User: The target is bacterial coproheme decarboxylase: MKVEYKHNTSRQQFVKYSFYKLDPAFRRLPRAEREQGIQEFLAVMEDLYPRGELLRPYSLSGVRGDCDFMLWHVVPCNKEGDAPSGLERFQEVHSTVLSTGLGAYLTLPYHYFAMTKRSIYTDDHHHEGSENERLRVEPWGAKYLFVYPFVKNRPWYLLPADERKRIMNEHIYVGHKYPTVKLNTSYSFGLDDQDFVVAFETDYPADFLDLVQELRETESSLYTIRDVPIFTCISATVEQIIKNMGL

The starting design is a 69-residue minibinder: DEILREIAANALERSDRFLEDFQAWAEKNGVDAKKVTVETVGTDEVFALFQKFFKEKYGTSFADSLDNI

In silico complex, binder last:
């Protein structure tokens, strides 16, 4: 039986993980210039804090060598009242951030673009809110977020649908052992350079470590081409992110 | 339901920190932390407390969190 993909674009969201690195040259600026750039950046981030979209900041300073912070940004694909929508919103936020004195010293060494989409592995069960959770990003707000791109090989996608479901049931069974870890999966096929972007929220990093180790021991792992780099992100205010960059 | 209780017990046994968070929540809600343990979470009373704790912490029911994948 062919797998038939359903689209629900009226409820889908665009998802972006934007990883920034501060050029050390910013720290060497004269104090007045540095402080003005910081205040401009703080003001811009405060103005961008949204109604009707998600924009969550995370710090990576000192945990990963090539990034300092990340913005988890989620917008509706289609207009919903007065809230920002559409792919152009990511462009507006990007240009606004870069227009500041601090922003002039930021590079974007990694970013991932995706969309929400209904999983083909969902049971026929209907639970209040479960379809919304798959099409709408609703974070737990956990302290830690582990983000990475994910690519399967071509043979994976040519497997019969019942065989893929069998293999994925083992993967899902392992995931159910770790109810303290929430998976946020988004779909990137053709939108960017991976099949999926996954983001795991937890307050308990040891549970994520054990989960990932156990997932390596499942049959689905045989079909994985790439699941790196893995970014350890720590939920933080913009003020804490600035402090963590040594500013 | 018996599977859900087993998952809850195993999650609490796996993480001392998760158990401590549940016990702290229990005391904040007027329940003696000594009554909420890995060994007791399978009982009707403590499992109901665990479900309330989980929903309050994460905003989704424990059962629904396991249907997402």
């Amino acid at each position: 039986m062919k797998v038939e993909y359903k689209h629900n674009t009226s409820r889908q969201q665009f998802v972006k993980y934007s990883f920034y690195k501060l050029d050390p040259a910013f720290r060497r600026l004269p104090r007045a210039e540095r402080e003005q750039g910081i205040q401009e950046f703080l003001a811009v981030m405060e103005d961008l804090y949204p109604r009707g979209e998600l924009l969550r900041p995370y710090s990576l300073s000192g945990v990963r060598g090539d990034c300092d912070f990340m913005l988890w940004h989620v917008v509706p694909c289609n207009k919903e009242g007065d809230a920002p929508s559409g792919l152009e919103r990511f462009q507006e936020v990007h240009s606004t951030v870069l227009s500041t004195g601090l922003g002039a010293y930021l590079t974007l060494p990694y970013h991932y673009f995706a969309m929400t989409k209904r999983s083909i592995y969902t049971d026929d069960h209907h639970h209040e809110g479960s379809e919304n959770e798959r099409l709408r990003v609703e974070p737990w707000g956990a302290k830690y977020l582990f983000v990475y791109p994910f690519v399967k090989n071509r043979p994976w996608y040519l497997l019969p649908a019942d065989e893929r479901k069998r293999i994925m049931n083992e993967h899902i069974y392992v995931g159910h052992k770790y109810p303290t870890v929430k998976l946020n999966t988004s779909y990137s096929f053709g939108l960017d350079d991976q099949d999926f972007v996954v983001a795991f929220e937890t307050d308990y990093p040891a549970d994520f470590l054990d989960l990932v180790q156990e997932l390596r021991e499942t049959e689905s792992s045989l079909y994985t081409i790439r699941d790196v780099p893995i970014f350890t992100c720590i939920s933080a205010t913009v003020e804490q992110i600035i402090k963590n960059m040594g500013l | 339901d018996e599977i859900l209780r087993e998952i809850a017990a195993n999650a609490l046994e796996r993480s001392d920190r998760f158990l401590e968070d549940f016990q702290a929540w229990a005391e904040k809600n007027g329940v003696d932390a000594k009554k909420v343990t890995v060994e007791t979470v399978g009982t009707d009373e403590v499992f109901a407390l665990f479900q309330k704790f989980f929903k309050e912490k994460y905003g989704t029911s424990f059962a629904d969190s396991l249907d997402n994948i």

How does it sit on the target?

Reply: All structures here are predicted, and each outcome is computed from the modelled interface, not measured. Residues numbered above 100 belong to the target, and the rest to the binder.

The binder gathers around two target loop residues, Pro179 and Tyr204. Its Ile7, Ala11, Phe54 and Phe62 surround Pro179, while Arg17, Phe18 and Lys57 lie against Tyr204 and Asp21 hydrogen-bonds to it. Phe54 and Tyr58 meet target Trp140. Arg14 bonds to the backbone of Lys177, and Lys57 forms a salt bridge with Asp203. The binder's C-terminal end reaches His127, Arg134, Ile172 and His176.

User: What does I7L/F18Y/Y58F/L66R do?

Reply: This variant ranks far worse than the start, which remains the parent sequence, the best design so far. It cannot be placed reliably, so only the old contacts offer clues. Ile7 touches target Pro179, Phe18 touches Thr180 and Tyr204, Tyr58 meets Trp140, and Leu66 meets His176. Changing shape, hydroxyl groups and charge across these sites may spoil the fit.

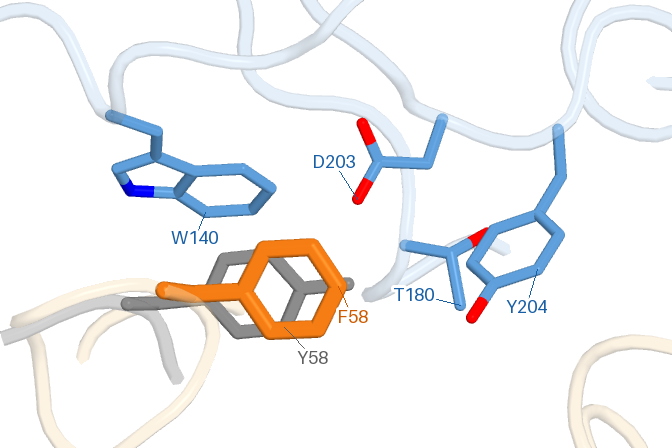
Y58F is shown near target Trp140, Asp203 and Tyr204, with the old side chain gray, the new one orange and target residues blue. Each close-up shows one of several predicted models, with close polar atoms joined by dashes; only those that persist from model to model count as bonds in the text.

User: And R14L/D21F/K57N/I69Y?

Reply: It underperforms heavily in silico, with no dependable binding arrangement. Leucine and phenylalanine lack the polar groups that Arg14 and Asp21 offer to target Lys177 and Tyr204, and neutral asparagine cannot reproduce the Lys57 salt bridge to Asp203. Those losses are a plausible cause, though tyrosine also adds bulk where Ile69 meets Ile172.

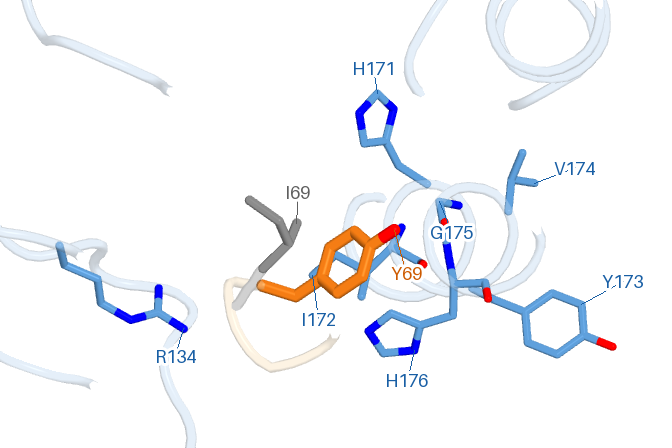
I69Y is shown near target Arg134, Ile172 and His176, with the variant laid onto the earlier design's pose.

User: How does R17P/F54Y fare?

Reply: It ranks better and becomes the parent sequence. Pro17 rests against target Tyr204, as arginine does. Tyr54 gives up the Trp140 contact but stays on Pro179 and adds a hydrogen bond to its backbone. Binder Ser15 also gains a hydrogen bond to Asp207, perhaps because proline restricts the backbone near the start of helix 2. Either substitution could be responsible for the gain.

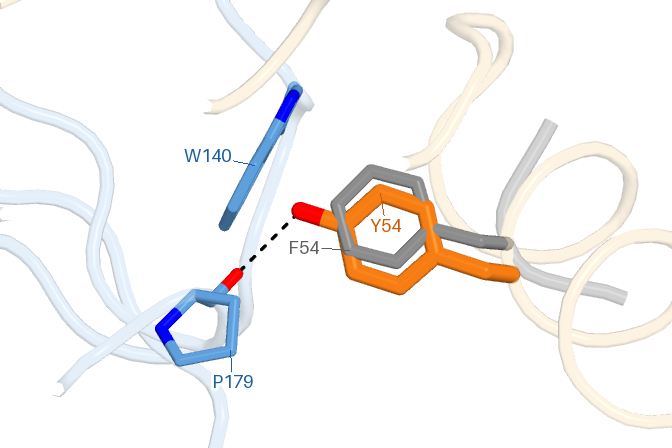
F54Y is shown beside target Trp140 and Pro179.

User: What about S15D/P17R/F18Y/Y54F?

Reply: The variant ranks far worse, and its position on the target is uncertain. It reverses both adopted substitutions and adds a hydroxyl to Phe18, which lies against Thr180 and Tyr204. It also puts a negative charge where Ser15 bonds to target Asp207, so repulsion may contribute.

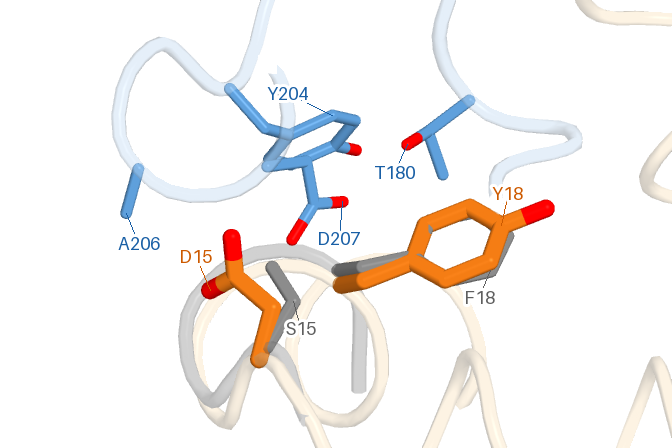
S15D and F18Y are shown with target Thr180, Tyr204 and Asp207.

User: What happens with E13D/K35A/K52Q?

Reply: It ranks about level with the parent sequence and is not kept. None of these positions holds a consistent target contact before or after, which probably explains why shortening an acid and removing two positive charges makes little difference.

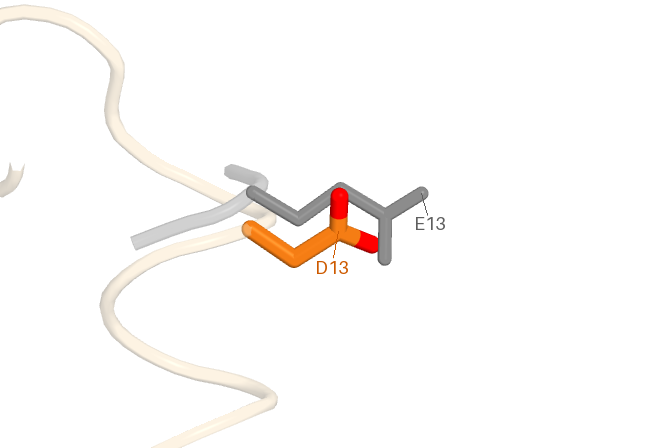
E13D is shown, with no target residue near enough to draw.

User: And D21W/Y54W?

Reply: This pair underperforms by a wide margin in silico and yields no trustworthy placement. In the parent sequence, Asp21 hydrogen-bonds to target Tyr204, and Tyr54 to the Pro179 backbone. Two bulky indole rings may disrupt those bonds or crowd the interface, but their effects cannot be separated here.

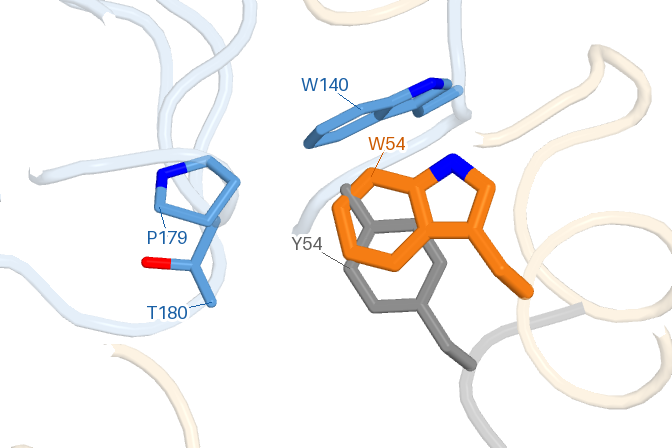
Y54W is shown with target Trp140, Pro179 and Thr180.

User: How does R14E/F18W/Y58K/L66F compare?

Reply: It ranks far worse, without a reliable model of the complex. The charge reverses where Arg14 meets target Lys177 and Tyr178, and a flexible, charged lysine replaces the ring against Trp140. Larger side chains also arrive where Phe18 meets Tyr204 and Leu66 meets His176. Any of these could contribute.

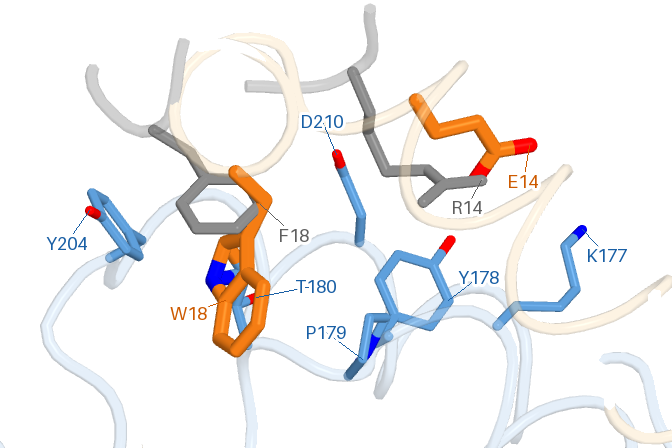
R14E and F18W are shown near target Lys177, Tyr178, Thr180 and Tyr204.

User: What does F18W/N68D give?

Reply: It underperforms the parent sequence in silico. Trp18 keeps the contacts with target Thr180 and Tyr204 and also reaches Pro179. Asp68 forms a salt bridge with Arg134, whereas Asn68 only grazes Glu133. However, binder Ile7 loses its hold on Pro179. The larger ring may disturb the packing around that proline, and the added contacts do not make a better design.

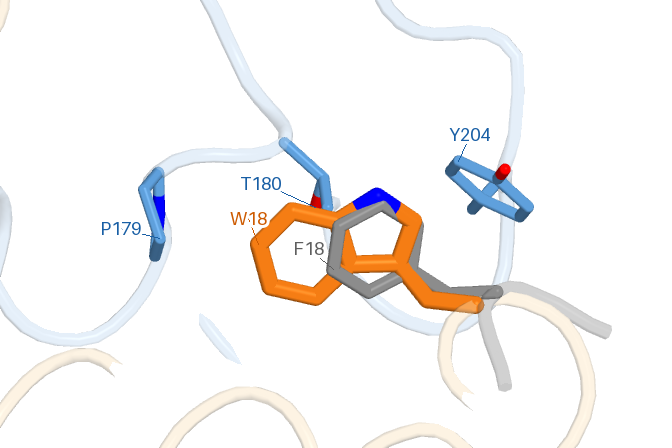
F18W is shown against target Pro179, Thr180 and Tyr204.

User: And A11H/D21P/N68F/I69V?

Reply: The ranking is far worse, and the new contacts cannot be read with confidence. Histidine may be too large for the place Ala11 occupies against target Pro179. Proline removes the Asp21 side chain's bond to Tyr204 and could distort helix 2. Phenylalanine enlarges a position with little target contact, while valine shortens the side chain lying on Ile172 and His176.

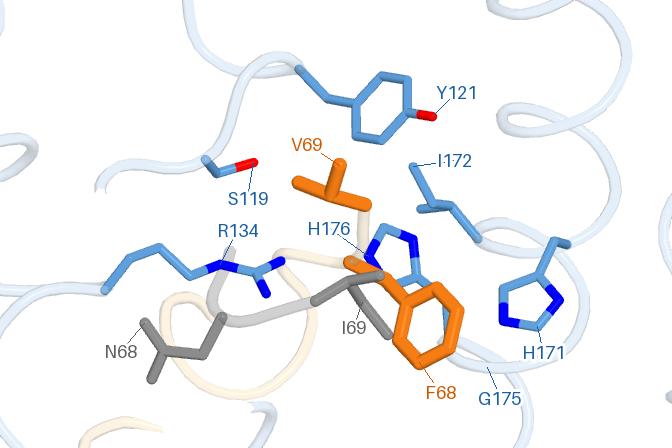
N68F and I69V are shown near target Arg134, Ile172 and His176, with the variant overlaid on the earlier design's pose.

User: What about E13D/P17E/K52E/Y54F?

Reply: This variant ranks worse. Positions 13 and 52 still have no lasting target contact, and Glu17 still touches Tyr204. Phe54 regains Trp140 but lacks the hydrogen bond to the Pro179 backbone. The bonds from Ser15 to Asp207 and from Lys57 to Tyr204 disappear too, so a thinner polar network may explain the decline.

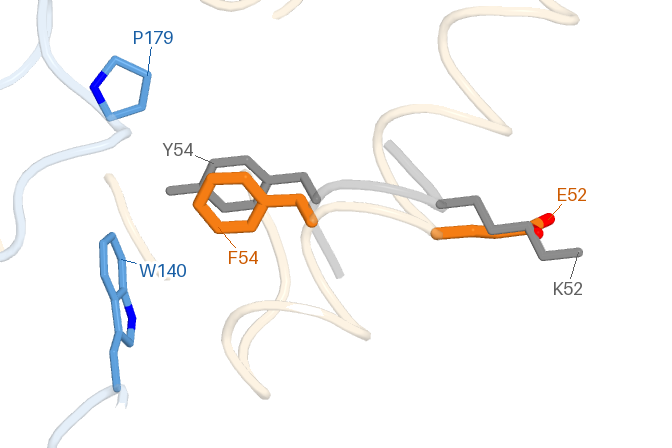
Y54F and K52E are shown with target Trp140 and Pro179.

User: How does R14L/D21G/F62M do?

Reply: It underperforms severely in silico, leaving no credible docked structure. The side chains that hydrogen-bond to target Lys177 and Tyr204 are both removed, and glycine may loosen helix 2. Flexible methionine may also cover Pro179 less well than the flat ring of Phe62.

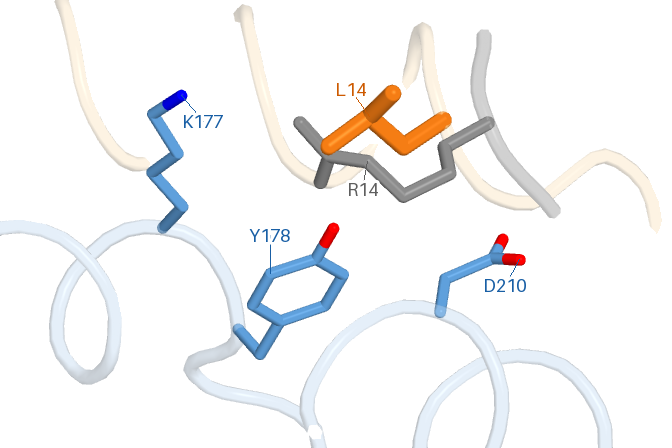
R14L is shown near target Lys177, Tyr178 and Asp210.

User: And P17F/F62Y?

Reply: It ranks worse than the parent sequence. Phe17 keeps the contact with target Tyr204, Tyr62 stays on Pro179, and binder Asp67 picks up His127. The Ser15 bond to Asp207 is lost, as in the variant carrying Glu17. That suggests proline helps position Ser15, although the new hydroxyl at position 62 could also carry a cost.

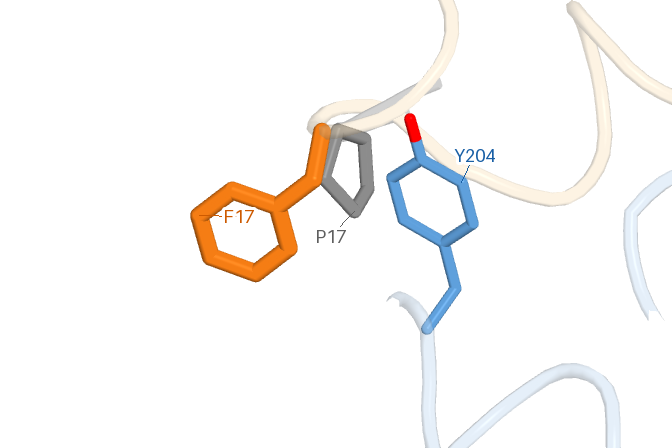
P17F is shown beside target Tyr204.

User: What comes of F18T/D67K?

Reply: The variant ranks far worse, with its placement unresolved. Asp67 has no consistent target contact in the parent sequence, whereas Phe18 lies against Thr180 and Tyr204. Exchanging that ring for small, polar threonine is the likelier cause, but the charge reversal cannot be excluded.

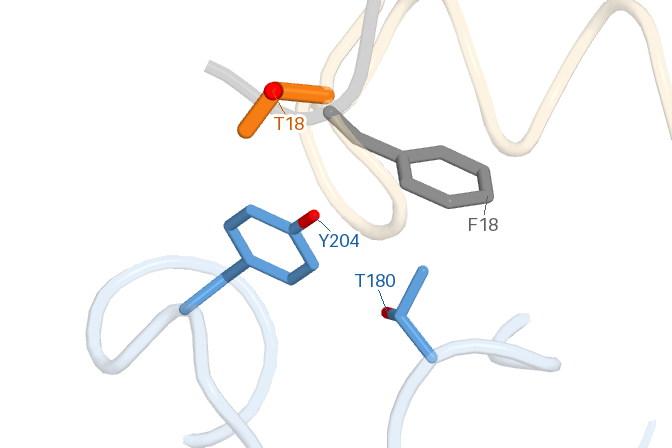
F18T is shown with target Thr180 and Tyr204, with the variant superimposed on the earlier design's pose.

User: What about I3E/D16P/A63K?

Reply: It outperforms the parent sequence in silico, and all three substitutions carry forward. The contacts do not explain why: none of these positions steadily touches the target before or after, and Lys57 loses its hydrogen bond to Tyr204. An effect on the binder's own shape, such as Pro16 stiffening the start of helix 2, is possible.

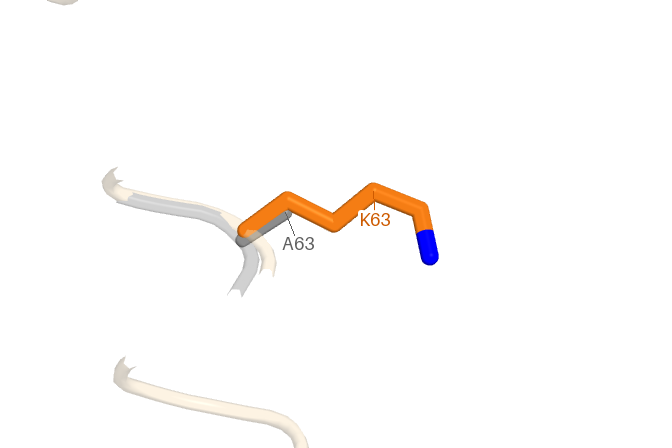
A63K is shown, with no target residue close enough to appear.

User: And N10G/K34D/Y54W/D64S?

Reply: This variant ranks better and takes over as the parent sequence. Trp54 gives up the hydrogen bond to the target Pro179 backbone, but its broad ring touches both Pro179 and Trp140. Ser64 removes a negative charge near target Glu128, plausibly easing repulsion. Positions 10 and 34 stay off the interface. Lys57 regains its bond to Tyr204, although Arg14 now sits near the like charge of Lys177.

No single substitution can take the credit. Still, tryptophan is accommodated at position 54 here, which points toward D21W as the problem in D21W/Y54W.

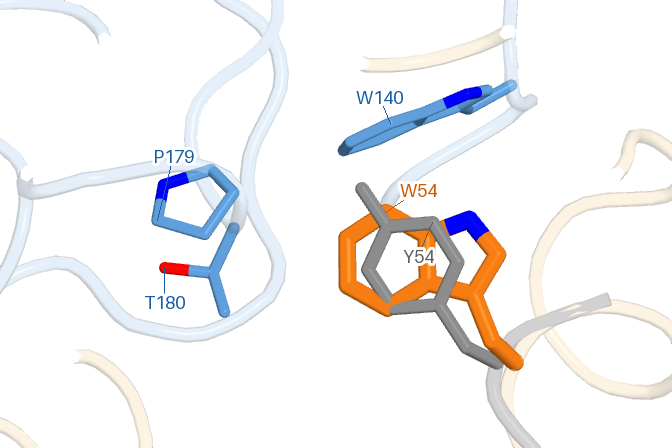
Y54W is shown alongside target Trp140, Pro179 and Thr180.

User: How does S15N/P17R turn out?

Reply: It underperforms in silico and is not adopted. Asn15 keeps the hydrogen bond to target Asp207 and adds packing against it and Tyr204, while Arg17 touches Tyr204 as proline does. These contacts leave the decline unexplained, though losing proline's rigidity may matter.

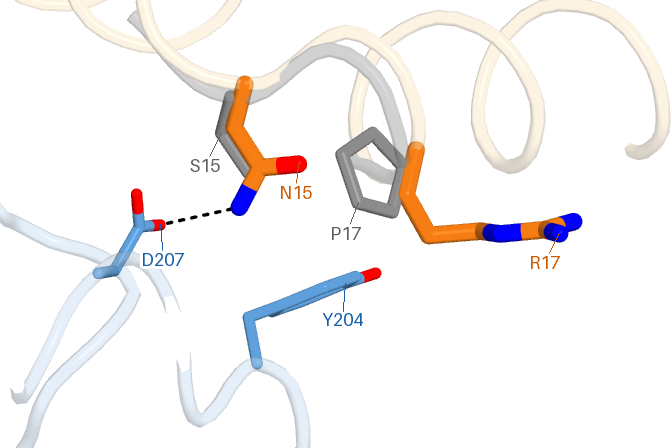
S15N and P17R are shown with target Tyr204 and Asp207.

User: Which design is best overall?

Reply: The best combines I3E/N10G/D16P/R17P/K34D/F54W/A63K/D64S. It ranks far better than the start, and its interface is predicted with confidence.

Its sequence is: DEELREIAAGALERSPPFLEDFQAWAEKNGVDADKVTVETVGTDEVFALFQKFWKEKYGTSFKSSLDNI

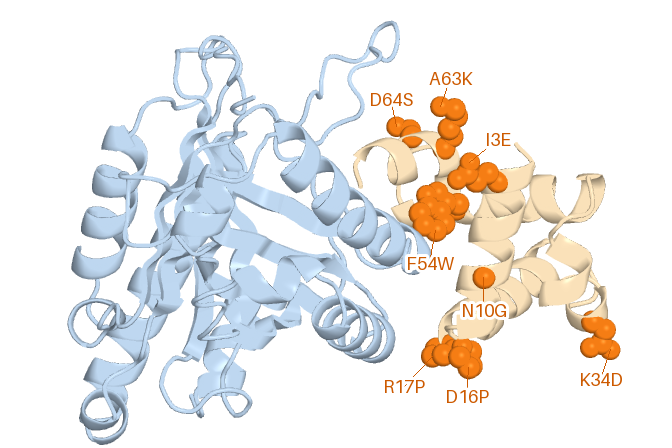
The whole final complex is shown with the target pale blue, the binder pale orange and side chains that differ from the start as orange spheres.

User: What does this target want from a binder?

Reply: The predictions favor a nonpolar surround for target Pro179, built from binder Ile7, small Ala11, Phe62 and Leu66. An aromatic residue at position 54 completes it, with tryptophan in the best design joining Tyr58 against Trp140. At target Tyr204, they favor Phe18 and a rigid Pro17.

Around that core, they favor matched polar partners: Arg14 for the Lys177 backbone, Ser15 for Asp207, Asp21 for Tyr204, and Lys57 for Asp203. The binder's tail offers backbone hydrogen bonds to Arg134, and a neutral residue at position 64 may suit nearby Glu128.

The predictions disfavor variants that strip those polar side chains, replace Phe18 or Pro17, or put an acid beside Asp207. Because every variant changes several positions, each of these preferences is an inference from combined substitutions.